Biochemist: Which surface does this nanobody cover on Mini-ribonuclease 3 from a Clostridiales bacterium?

The target sequence is: MEGEKAQALHPLKLAYIGDAVYTLYCRNKVVGSGHKPKQLHRMVTQKVRAGAQAEAMQSLWRHLTNREEEIAKRGRNTHAGHSCPKGATTEEYALSTAFEALVGYLYLTKQHERLQTLLTIIEVENAKDSFAY

The starting nanobody is: QVQLVESGGGLVQAGGSLRLSCAASGRTSNILSMGWFRQAPGKERDIVAAIIFDIDEPYYADSVKGRFTISRDNAKNTVYLQMNSLKPEDTAVYYCNARRATENIFFFSNSWGQGTQVTVSS

A model of the two together, with the target as the first chain:
């Protein structure tokens, strides 16, 4: 998808894609472990929940290009005046949408190395559990 | 394939210094990051420091900030860990890691060195 087309998408459509992309990434990280499927589900859920995605987004802000920051800010601002899901603060929900919109944008525009770099930043800065593999 | 060769470990007294090096050879063109991890007996392997090649600022674990410095020789695909003001708690096997992009955007290839022992005596 061309950058102008992807940038014109509603932030929730970008986040719709980004949710799937990040979930697949998290599943790939744990599928080769010796854990049973129920445990794998719990491990992935801990990474994809709004609070965890909000922490991931906070790790990324200072490393973003102007375009990426714009995409993330639009995602963060999408929920003004809407209720947030149970189990997350309004700020966590906004940041998780920013994160998923950013991931979706990079995926749709085929910026794969850039996406991999950002995922590496998250793992390095949240390293306690991610590098045990 | 990427091969990693570590050197520079040894026995040192508390307060001393060591410099570790790690040279990467083989298919190095798609390396995203290089870094140092350490593992004490009975403990998990923990990150110490890392350089992500597209990022200006290195990463340091809180326990080593201000004491350790990671650097990279751009021409040689070599990273160094200068370890100053060493403490007995720094005693571990130190491993070099190189993370490479793969054609599967959701999978990274991690290469590890054999490890080099660092022992800090009181």
């Amino acid at each position: 998808m061309e950058g102008e087309k992807a940038q014109a998408l509603h932030p929730l459509k970008l986040a719709y894609i980004g949710d799937a992309v990040y979930t697949l990434y998290c599943r790939n990280k744990v599928v080769g472990s010796g854990h049973k499927p129920k445990q794998l589900h719990r491990m992935v859920t801990q990474k994809v929940r709004a609070g965890a995605q909000a922490e991931a987004m906070q790790s990324l802000w200072r490393h973003l290009t102007n375009r990426e920051e714009e995409i993330a800010k639009r995602g963060r601002n999408t929920h003004a005046g809407h209720s947030c899901p149970k189990g997350a603060t309004t700020e966590e929900y906004a940041l998780s949408t920013a994160f998923e919109a950013l991931v979706g944008y990079l995926y749709l525009t085929k910026q794969h190395e850039r996406l991999q770099t950002l995922l590496t930043i998250i793992e390095v800065e949240n390293a306690k559990d991610s590098f045990a593999y | 394939q990427v091969q990693l060769v570590e050197s520079g470990g040894g026995l040192v007294q508390a307060g001393g210094s060591l410099r570790l090096s790690c040279a990467a050879s083989g298919r190095t063109s798609n390396i995203l990051s290089m870094g140092w991890f350490r593992q004490a007996p009975g403990k998990e392997r923990d990150i110490v420091a890392a350089i992500i090649f597209d990022i200006d600022e290195p990463y340091y674990a809180d326990s080593v900030k201000g004491r350790f410095t990671i650097s990279r020789d751009n021409a040689k695909n070599t990273v160094y860990l200068q370890m100053n003001s060493l403490k007995p708690e720094d005693t571990a096997v130190y491993y070099c890691n190189a993370r490479r992009a793969t054609e599967n955007i959701f999978f990274f290839s991690n290469s590890w060195g054999q490890g080099t022992q660092v022992t800090v005596s009181s």

Structural biologist: It covers a helical face. The binder's CDR3 lies against target Val21, Leu24, Tyr25 and Gln116, while CDR2 and part of the framework cover target Thr120, Ile121 and Val124. Numbering is sequential along each chain. Every structure and binding outcome here is predicted from a model, not measured.

Biochemist: With the starting nanobody as the reference, what does Leu32→Tyr in CDR1 do?

Structural biologist: It is expected to reduce affinity. Leucine rests against target Gln116; tyrosine keeps that contact and hydrogen-bonds to target Thr120. The added contact does not explain the setback, and leucine stays.

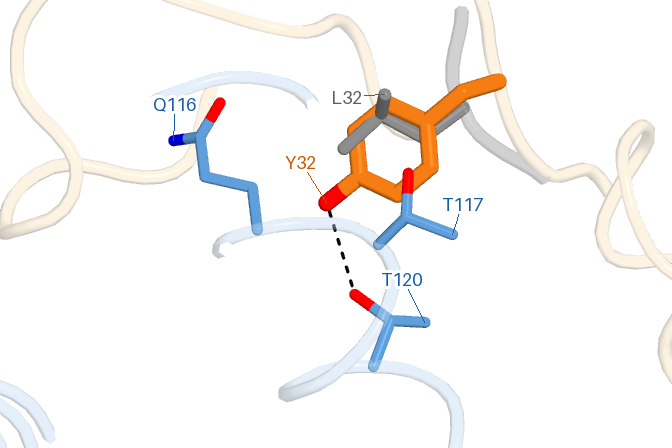
Leu32→Tyr is shown with the old side chain gray, the new one orange, and target Gln116, Thr117 and Thr120 blue. Each close-up shows one of several predicted models, with close polar atoms joined by dashes; only those that persist from model to model count as bonds in the text.

Biochemist: How about Ile52→Phe in CDR2 with Thr102→Gln in CDR3?

Structural biologist: Predicted affinity is about the same, so neither is kept. Phenylalanine covers target Thr120, Ile121 and Val124, as isoleucine does, and also reaches Thr117. Either residue at binder position 102 only grazes target Gln116.

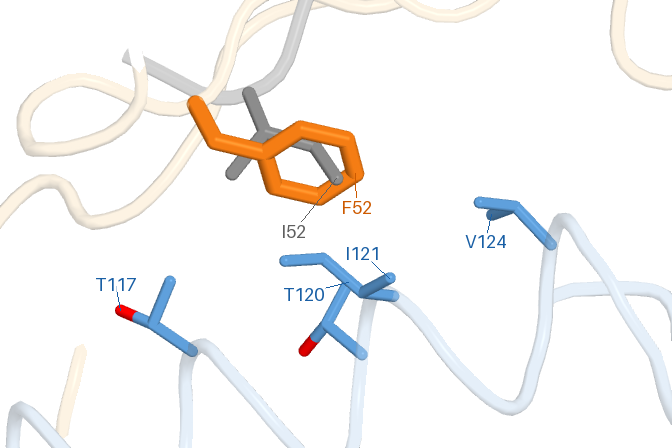
Ile52→Phe is shown with target Thr117, Thr120, Ile121 and Val124.

Biochemist: And Leu32→Val with Phe106→Tyr?

Structural biologist: This mutant is predicted to bind much like the reference, which stands. Valine touches target Thr120 in place of Gln116. In CDR3, tyrosine meets the same target residues as phenylalanine, Val21, Leu24, Tyr25 and Asn28, with no evident partner for its hydroxyl.

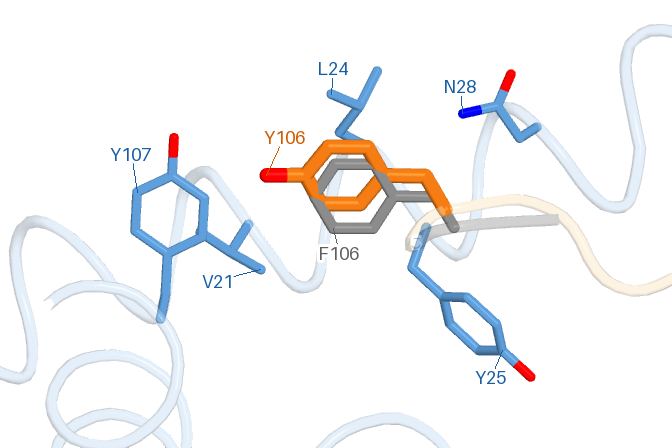
Phe106→Tyr appears beside target Val21, Leu24, Tyr25, Asn28 and Tyr107.

Biochemist: What happens with Ile55→Val in CDR2?

Structural biologist: Expected affinity holds steady, and the reference is unchanged. The shorter side chain loses target His63 but still reaches Ile121, suggesting that the histidine contact contributes little.

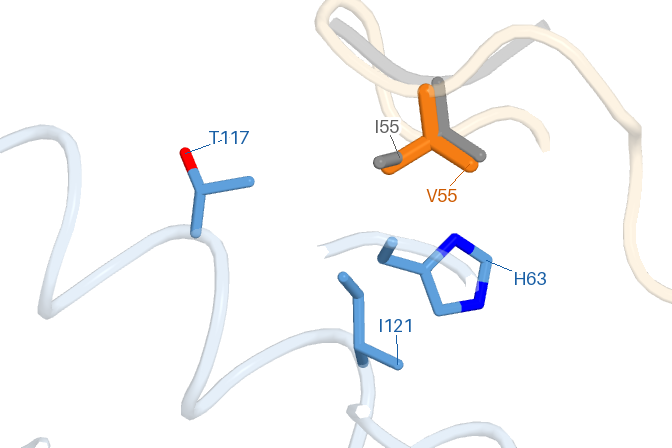
Ile55→Val is drawn with target His63, Thr117 and Ile121.

Biochemist: What about two CDR3 edits, Arg99→Gln and Phe108→Tyr?

Structural biologist: They are predicted to diminish binding sharply and are dropped. In the reference, binder Arg99 forms a salt bridge with target Glu123 and a hydrogen bond to Thr120, while binder Phe108 lies against target Tyr25 and Gln116. The mutant cannot be placed reliably on the target, so its contacts are unknown, and neither edit can be singled out.

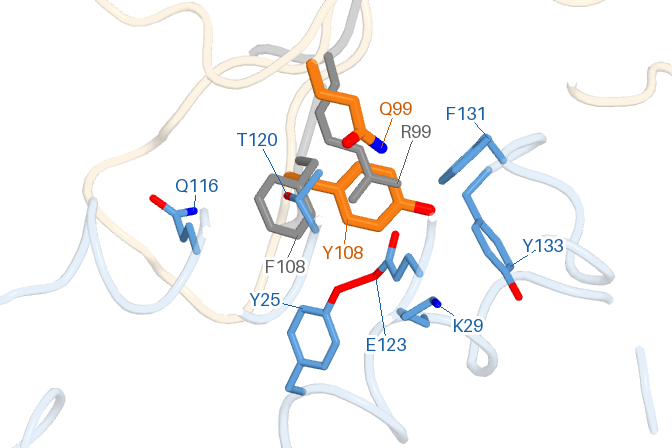
Arg99→Gln and Phe108→Tyr are shown with target residues including Tyr25, Gln116, Thr120 and Glu123.

Biochemist: How does Ser33→Thr in CDR1 fare with Arg99→Gly?

Structural biologist: Predicted affinity decreases greatly, so the reference stays. Threonine packs against target Thr120 and Phe131, where serine only brushes the former. Glycine, however, gives up the arginine's interactions with target Thr120, Glu123 and Phe131. Losing that side chain is a plausible cause, though the pair does not isolate it.

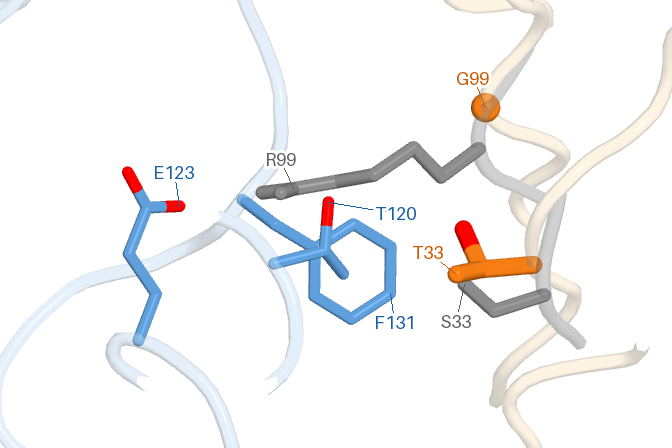
Ser33→Thr and Arg99→Gly appear with target Thr120, Glu123 and Phe131.

Biochemist: And Phe108→Ile alone?

Structural biologist: It is expected to enhance affinity, and this mutant becomes the reference. Isoleucine touches target Tyr25 and Gln116, just as the ring does. Elsewhere, binder Asp54 gains packing and a hydrogen bond with target Thr117, while binder Arg99 loses its hydrogen bond to target Thr120. A smaller side chain that still reaches both partners may let the loops settle better.

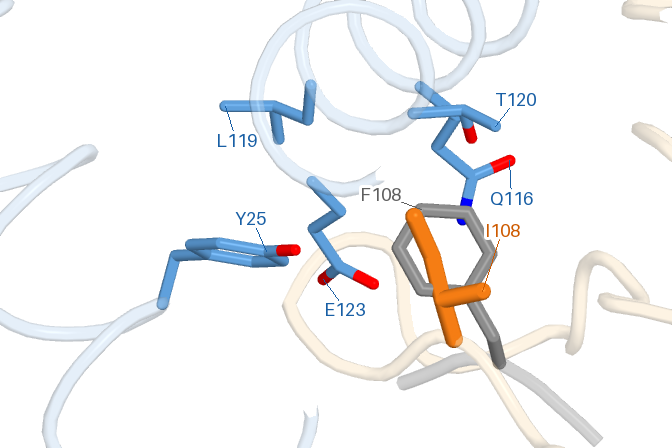
Phe108→Ile is shown among target Tyr25, Gln116, Leu119, Thr120 and Glu123.

Biochemist: From there, what do Ile55→Leu and Phe106→Trp do?

Structural biologist: Together they are predicted to diminish binding, and neither is retained. Leucine adds target His63 to the Ile121 contact, and tryptophan adds target Asn28 to Val21, Leu24 and Tyr107. Binder Asp54 loses its packing against target Thr117, but the contacts offer no clear explanation.

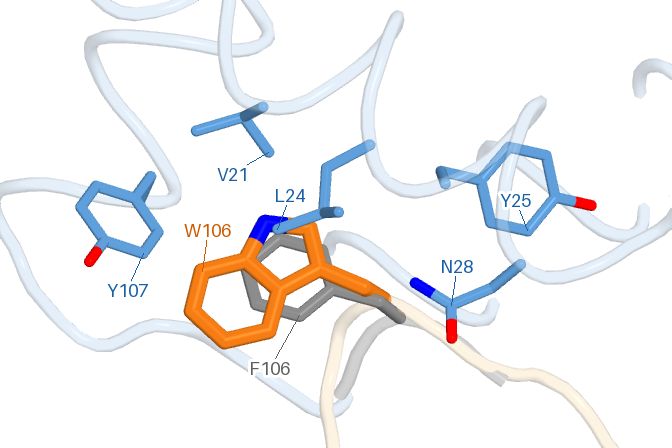
Phe106→Trp is drawn with target Val21, Leu24, Tyr25, Asn28 and Tyr107.

Biochemist: Suppose Leu32→Tyr comes with Ile108→Thr?

Structural biologist: Predicted affinity decreases, leaving the reference in place. Tyrosine again hydrogen-bonds to target Thr120, but threonine leaves target Tyr25 and Gln116 and merely skims Lys29 and Tyr133. A small polar residue may suit binder position 108 poorly, although the tyrosine edit is already unfavorable alone in the starting design.

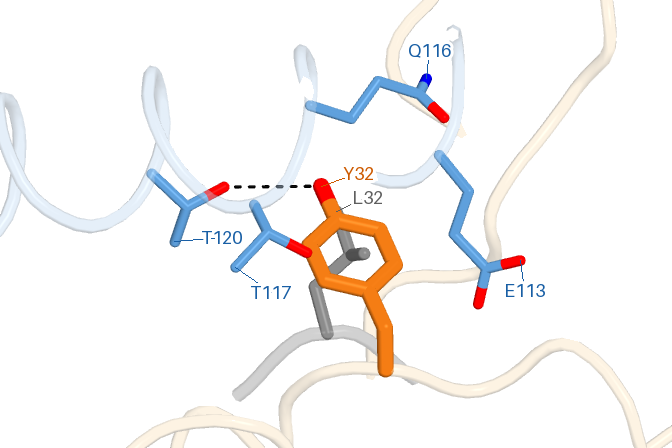
Leu32→Tyr appears beside target Glu113, Gln116, Thr117 and Thr120.

Biochemist: What about Leu32→Gly?

Structural biologist: That is expected to reduce affinity, so leucine remains. Its packing against target Gln116 disappears in the mutant, and glycine makes no lasting contact in return. The missing side chain, or a more flexible CDR1, could account for the loss.

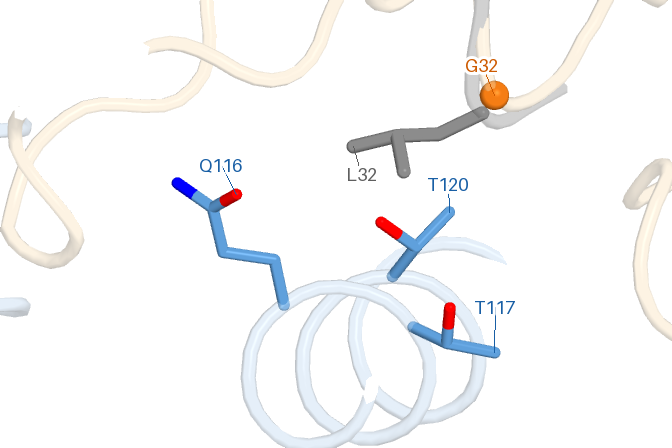
Leu32→Gly is shown with target Gln116, Thr117 and Thr120.

Biochemist: How do Arg99→Asn and Ala101→Leu fare in CDR3?

Structural biologist: Predicted affinity decreases steeply, and both are discarded. Leucine lies against target Glu113 and Gln116, where alanine scarcely reaches the latter. The short, neutral asparagine loses the salt bridge to target Glu123 and only grazes Thr120. This resembles the other mutants that shorten binder residue 99, but each carries a second edit.

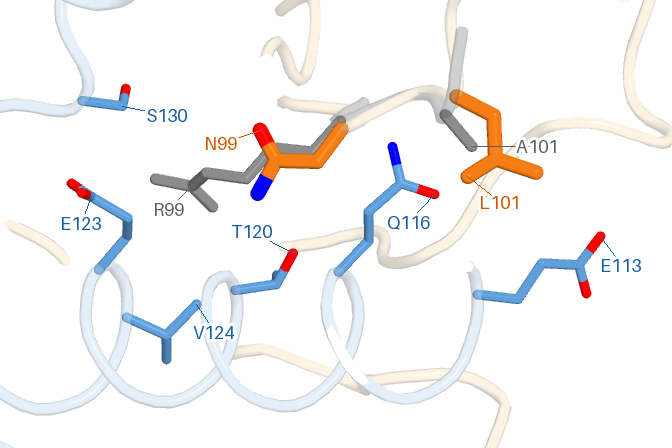
Arg99→Asn and Ala101→Leu are drawn with target residues including Glu113, Gln116, Thr120 and Glu123.

Biochemist: What is the effect of Ile52→Val?

Structural biologist: Predicted binding is essentially unchanged, and the reference keeps isoleucine. Valine still covers target Thr120, Ile121 and Val124, so this patch appears to accept hydrophobic side chains of several sizes.

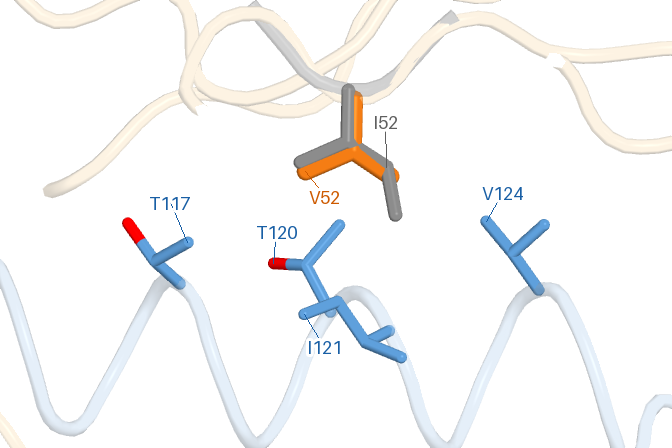
Ile52→Val is shown beside target Thr120, Ile121 and Val124.

Biochemist: And Ile108→Val?

Structural biologist: It is predicted to diminish binding, so isoleucine stays. With one carbon fewer, valine loses target Tyr25 and hardly reaches Gln116. The position seems to need enough nonpolar length to span both.

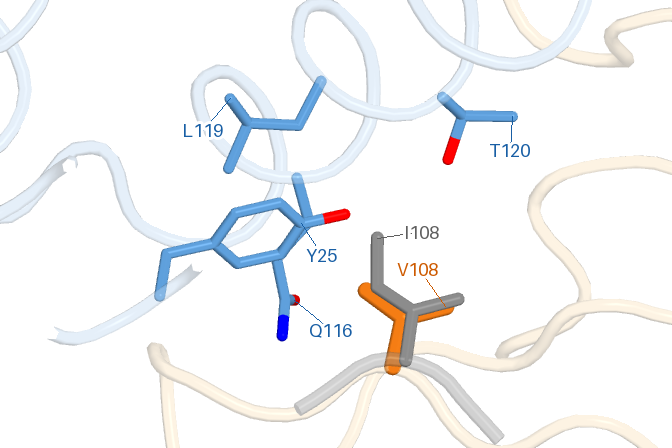
Ile108→Val appears with target Tyr25, Gln116, Leu119 and Thr120.

Biochemist: What does Ile55→Val do when combined with Phe106→Pro?

Structural biologist: The pair is predicted to boost binding and enters the reference. Valine keeps target Ile121 and adds His63. Proline keeps target Val21 but trades Leu24 and Tyr107 for Tyr25 and Leu115. Binder Phe107 now settles against target Leu24 and Tyr25, and binder Thr102 gains a backbone hydrogen bond to target Gln116. Since the valine edit alone is neutral in the starting design, proline may be helping by reshaping CDR3.

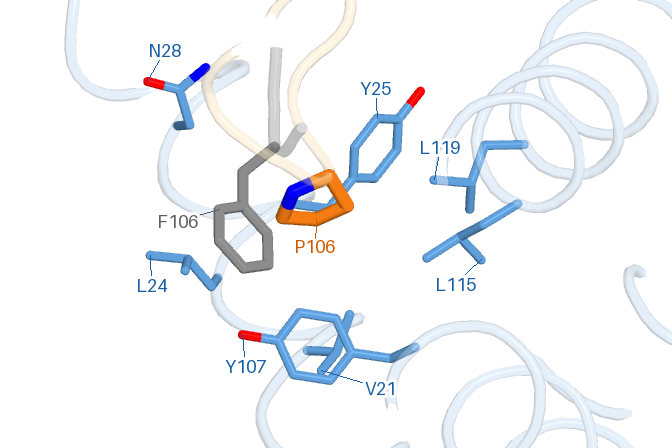
Phe106→Pro is drawn with target residues including Val21, Leu24, Tyr25 and Leu115.

Biochemist: How about Arg99→Tyr with Ile105→Val, also in CDR3?

Structural biologist: Predicted affinity increases, making this mutant the reference. In the preceding reference, arginine only skims target Thr120, Glu123 and Val124, whereas tyrosine lies against them. Valine preserves isoleucine's contacts with target Tyr107 and His112. A broad ring covering the helix is a plausible explanation, but the edits are not separated.

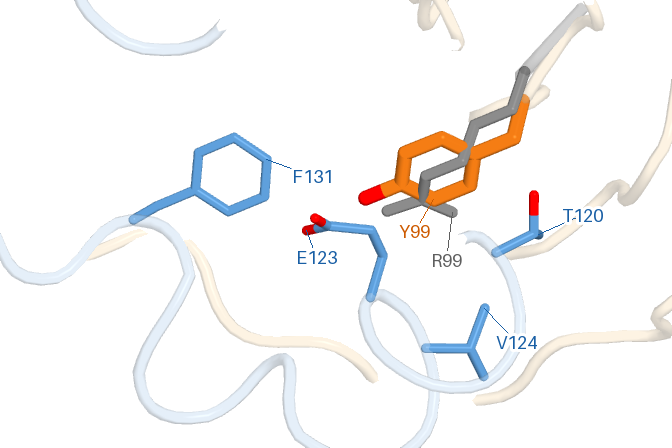
Arg99→Tyr is shown with target Thr120, Glu123, Val124 and Phe131.

Biochemist: And Asp54→Glu with Glu57→Asp in CDR2?

Structural biologist: Expected affinity is similar, so neither carries forward. Binder Asp54 only brushes target Thr117; glutamate packs there and forms a salt bridge with target Arg114, but also nears target Glu113, so attraction and repulsion may cancel. Either acid at binder position 57 scarcely meets target Arg62.

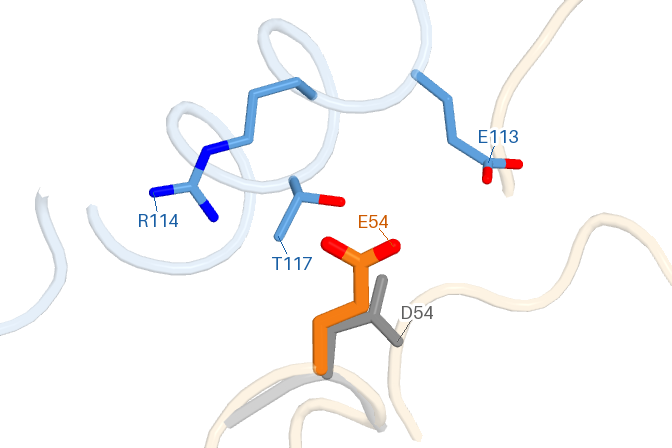
Asp54→Glu appears beside target Glu113, Arg114 and Thr117.

Biochemist: What does Ala101→Asn do?

Structural biologist: It is expected to reduce affinity, and alanine stays. Asparagine makes fuller contact with target Gln116, which does not explain the result. Partly burying an amide without a new hydrogen bond might be costly.

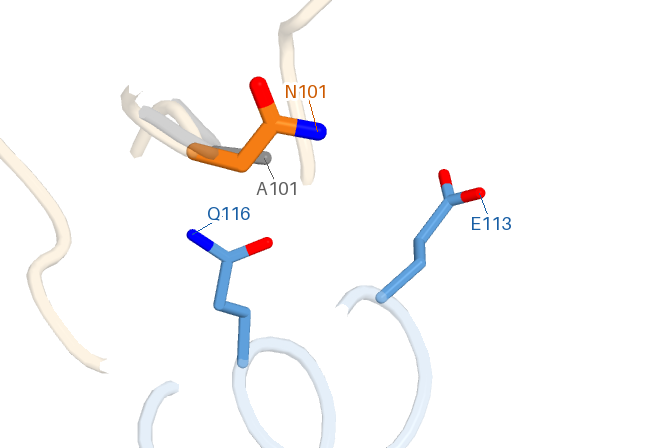
Ala101→Asn is drawn with target Glu113 and Gln116.

Biochemist: And Glu57→Asp alone?

Structural biologist: Predicted affinity stays level, and the reference stands. Glutamate only grazes target Arg62 and aspartate has no persistent partner, so there seems little to lose.

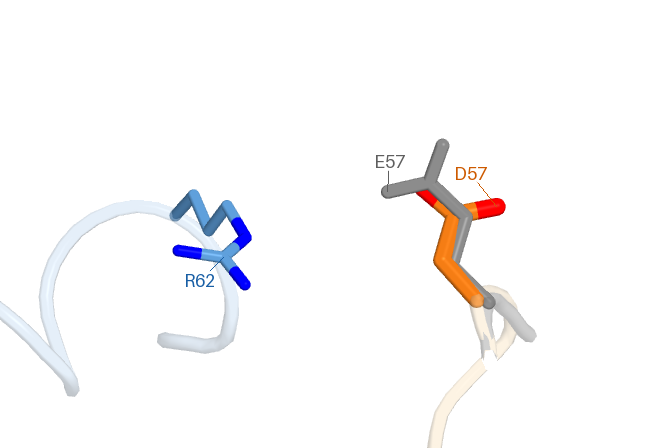
Glu57→Asp is shown with target Arg62.

Biochemist: Which design is best overall?

Structural biologist: The reference carrying Ile55→Val, Arg99→Tyr, Ile105→Val, Phe106→Pro and Phe108→Ile. Its predicted binding is far better than the start's, and its interface is modelled with confidence.

Its sequence is: QVQLVESGGGLVQAGGSLRLSCAASGRTSNILSMGWFRQAPGKERDIVAAIIFDVDEPYYADSVKGRFTISRDNAKNTVYLQMNSLKPEDTAVYYCNAYRATENVPFISNSWGQGTQVTVSS

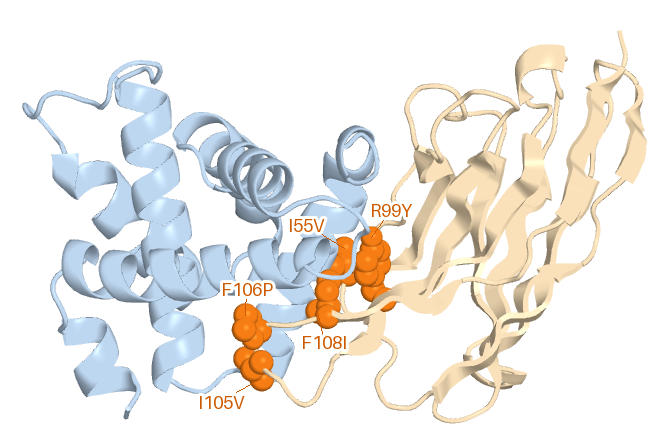
The final complex shows the target in pale blue and the binder in pale orange, with side chains that differ from the start as orange spheres.

Biochemist: So what does this target want from a binder?

Structural biologist: The predictions favor well-fitted, largely nonpolar packing. In CDR3, that means isoleucine at 108 against target Tyr25 and Gln116, proline and phenylalanine at 106 and 107 over target Val21, Leu24 and Tyr25, and a large residue at 99, not necessarily charged, along target Thr120 and Glu123. They favor an aliphatic residue at binder position 32 and tolerate some size variation in the hydrophobic residues at 52 and 55, around target Ile121.

They disfavor glycine or tyrosine at binder position 32, asparagine at 101 and valine at 108. Paired edits also caution against shorter residues at 99, tryptophan at 106 and hydroxyl-bearing residues at 108. Extra contacts alone do not reliably raise predicted affinity.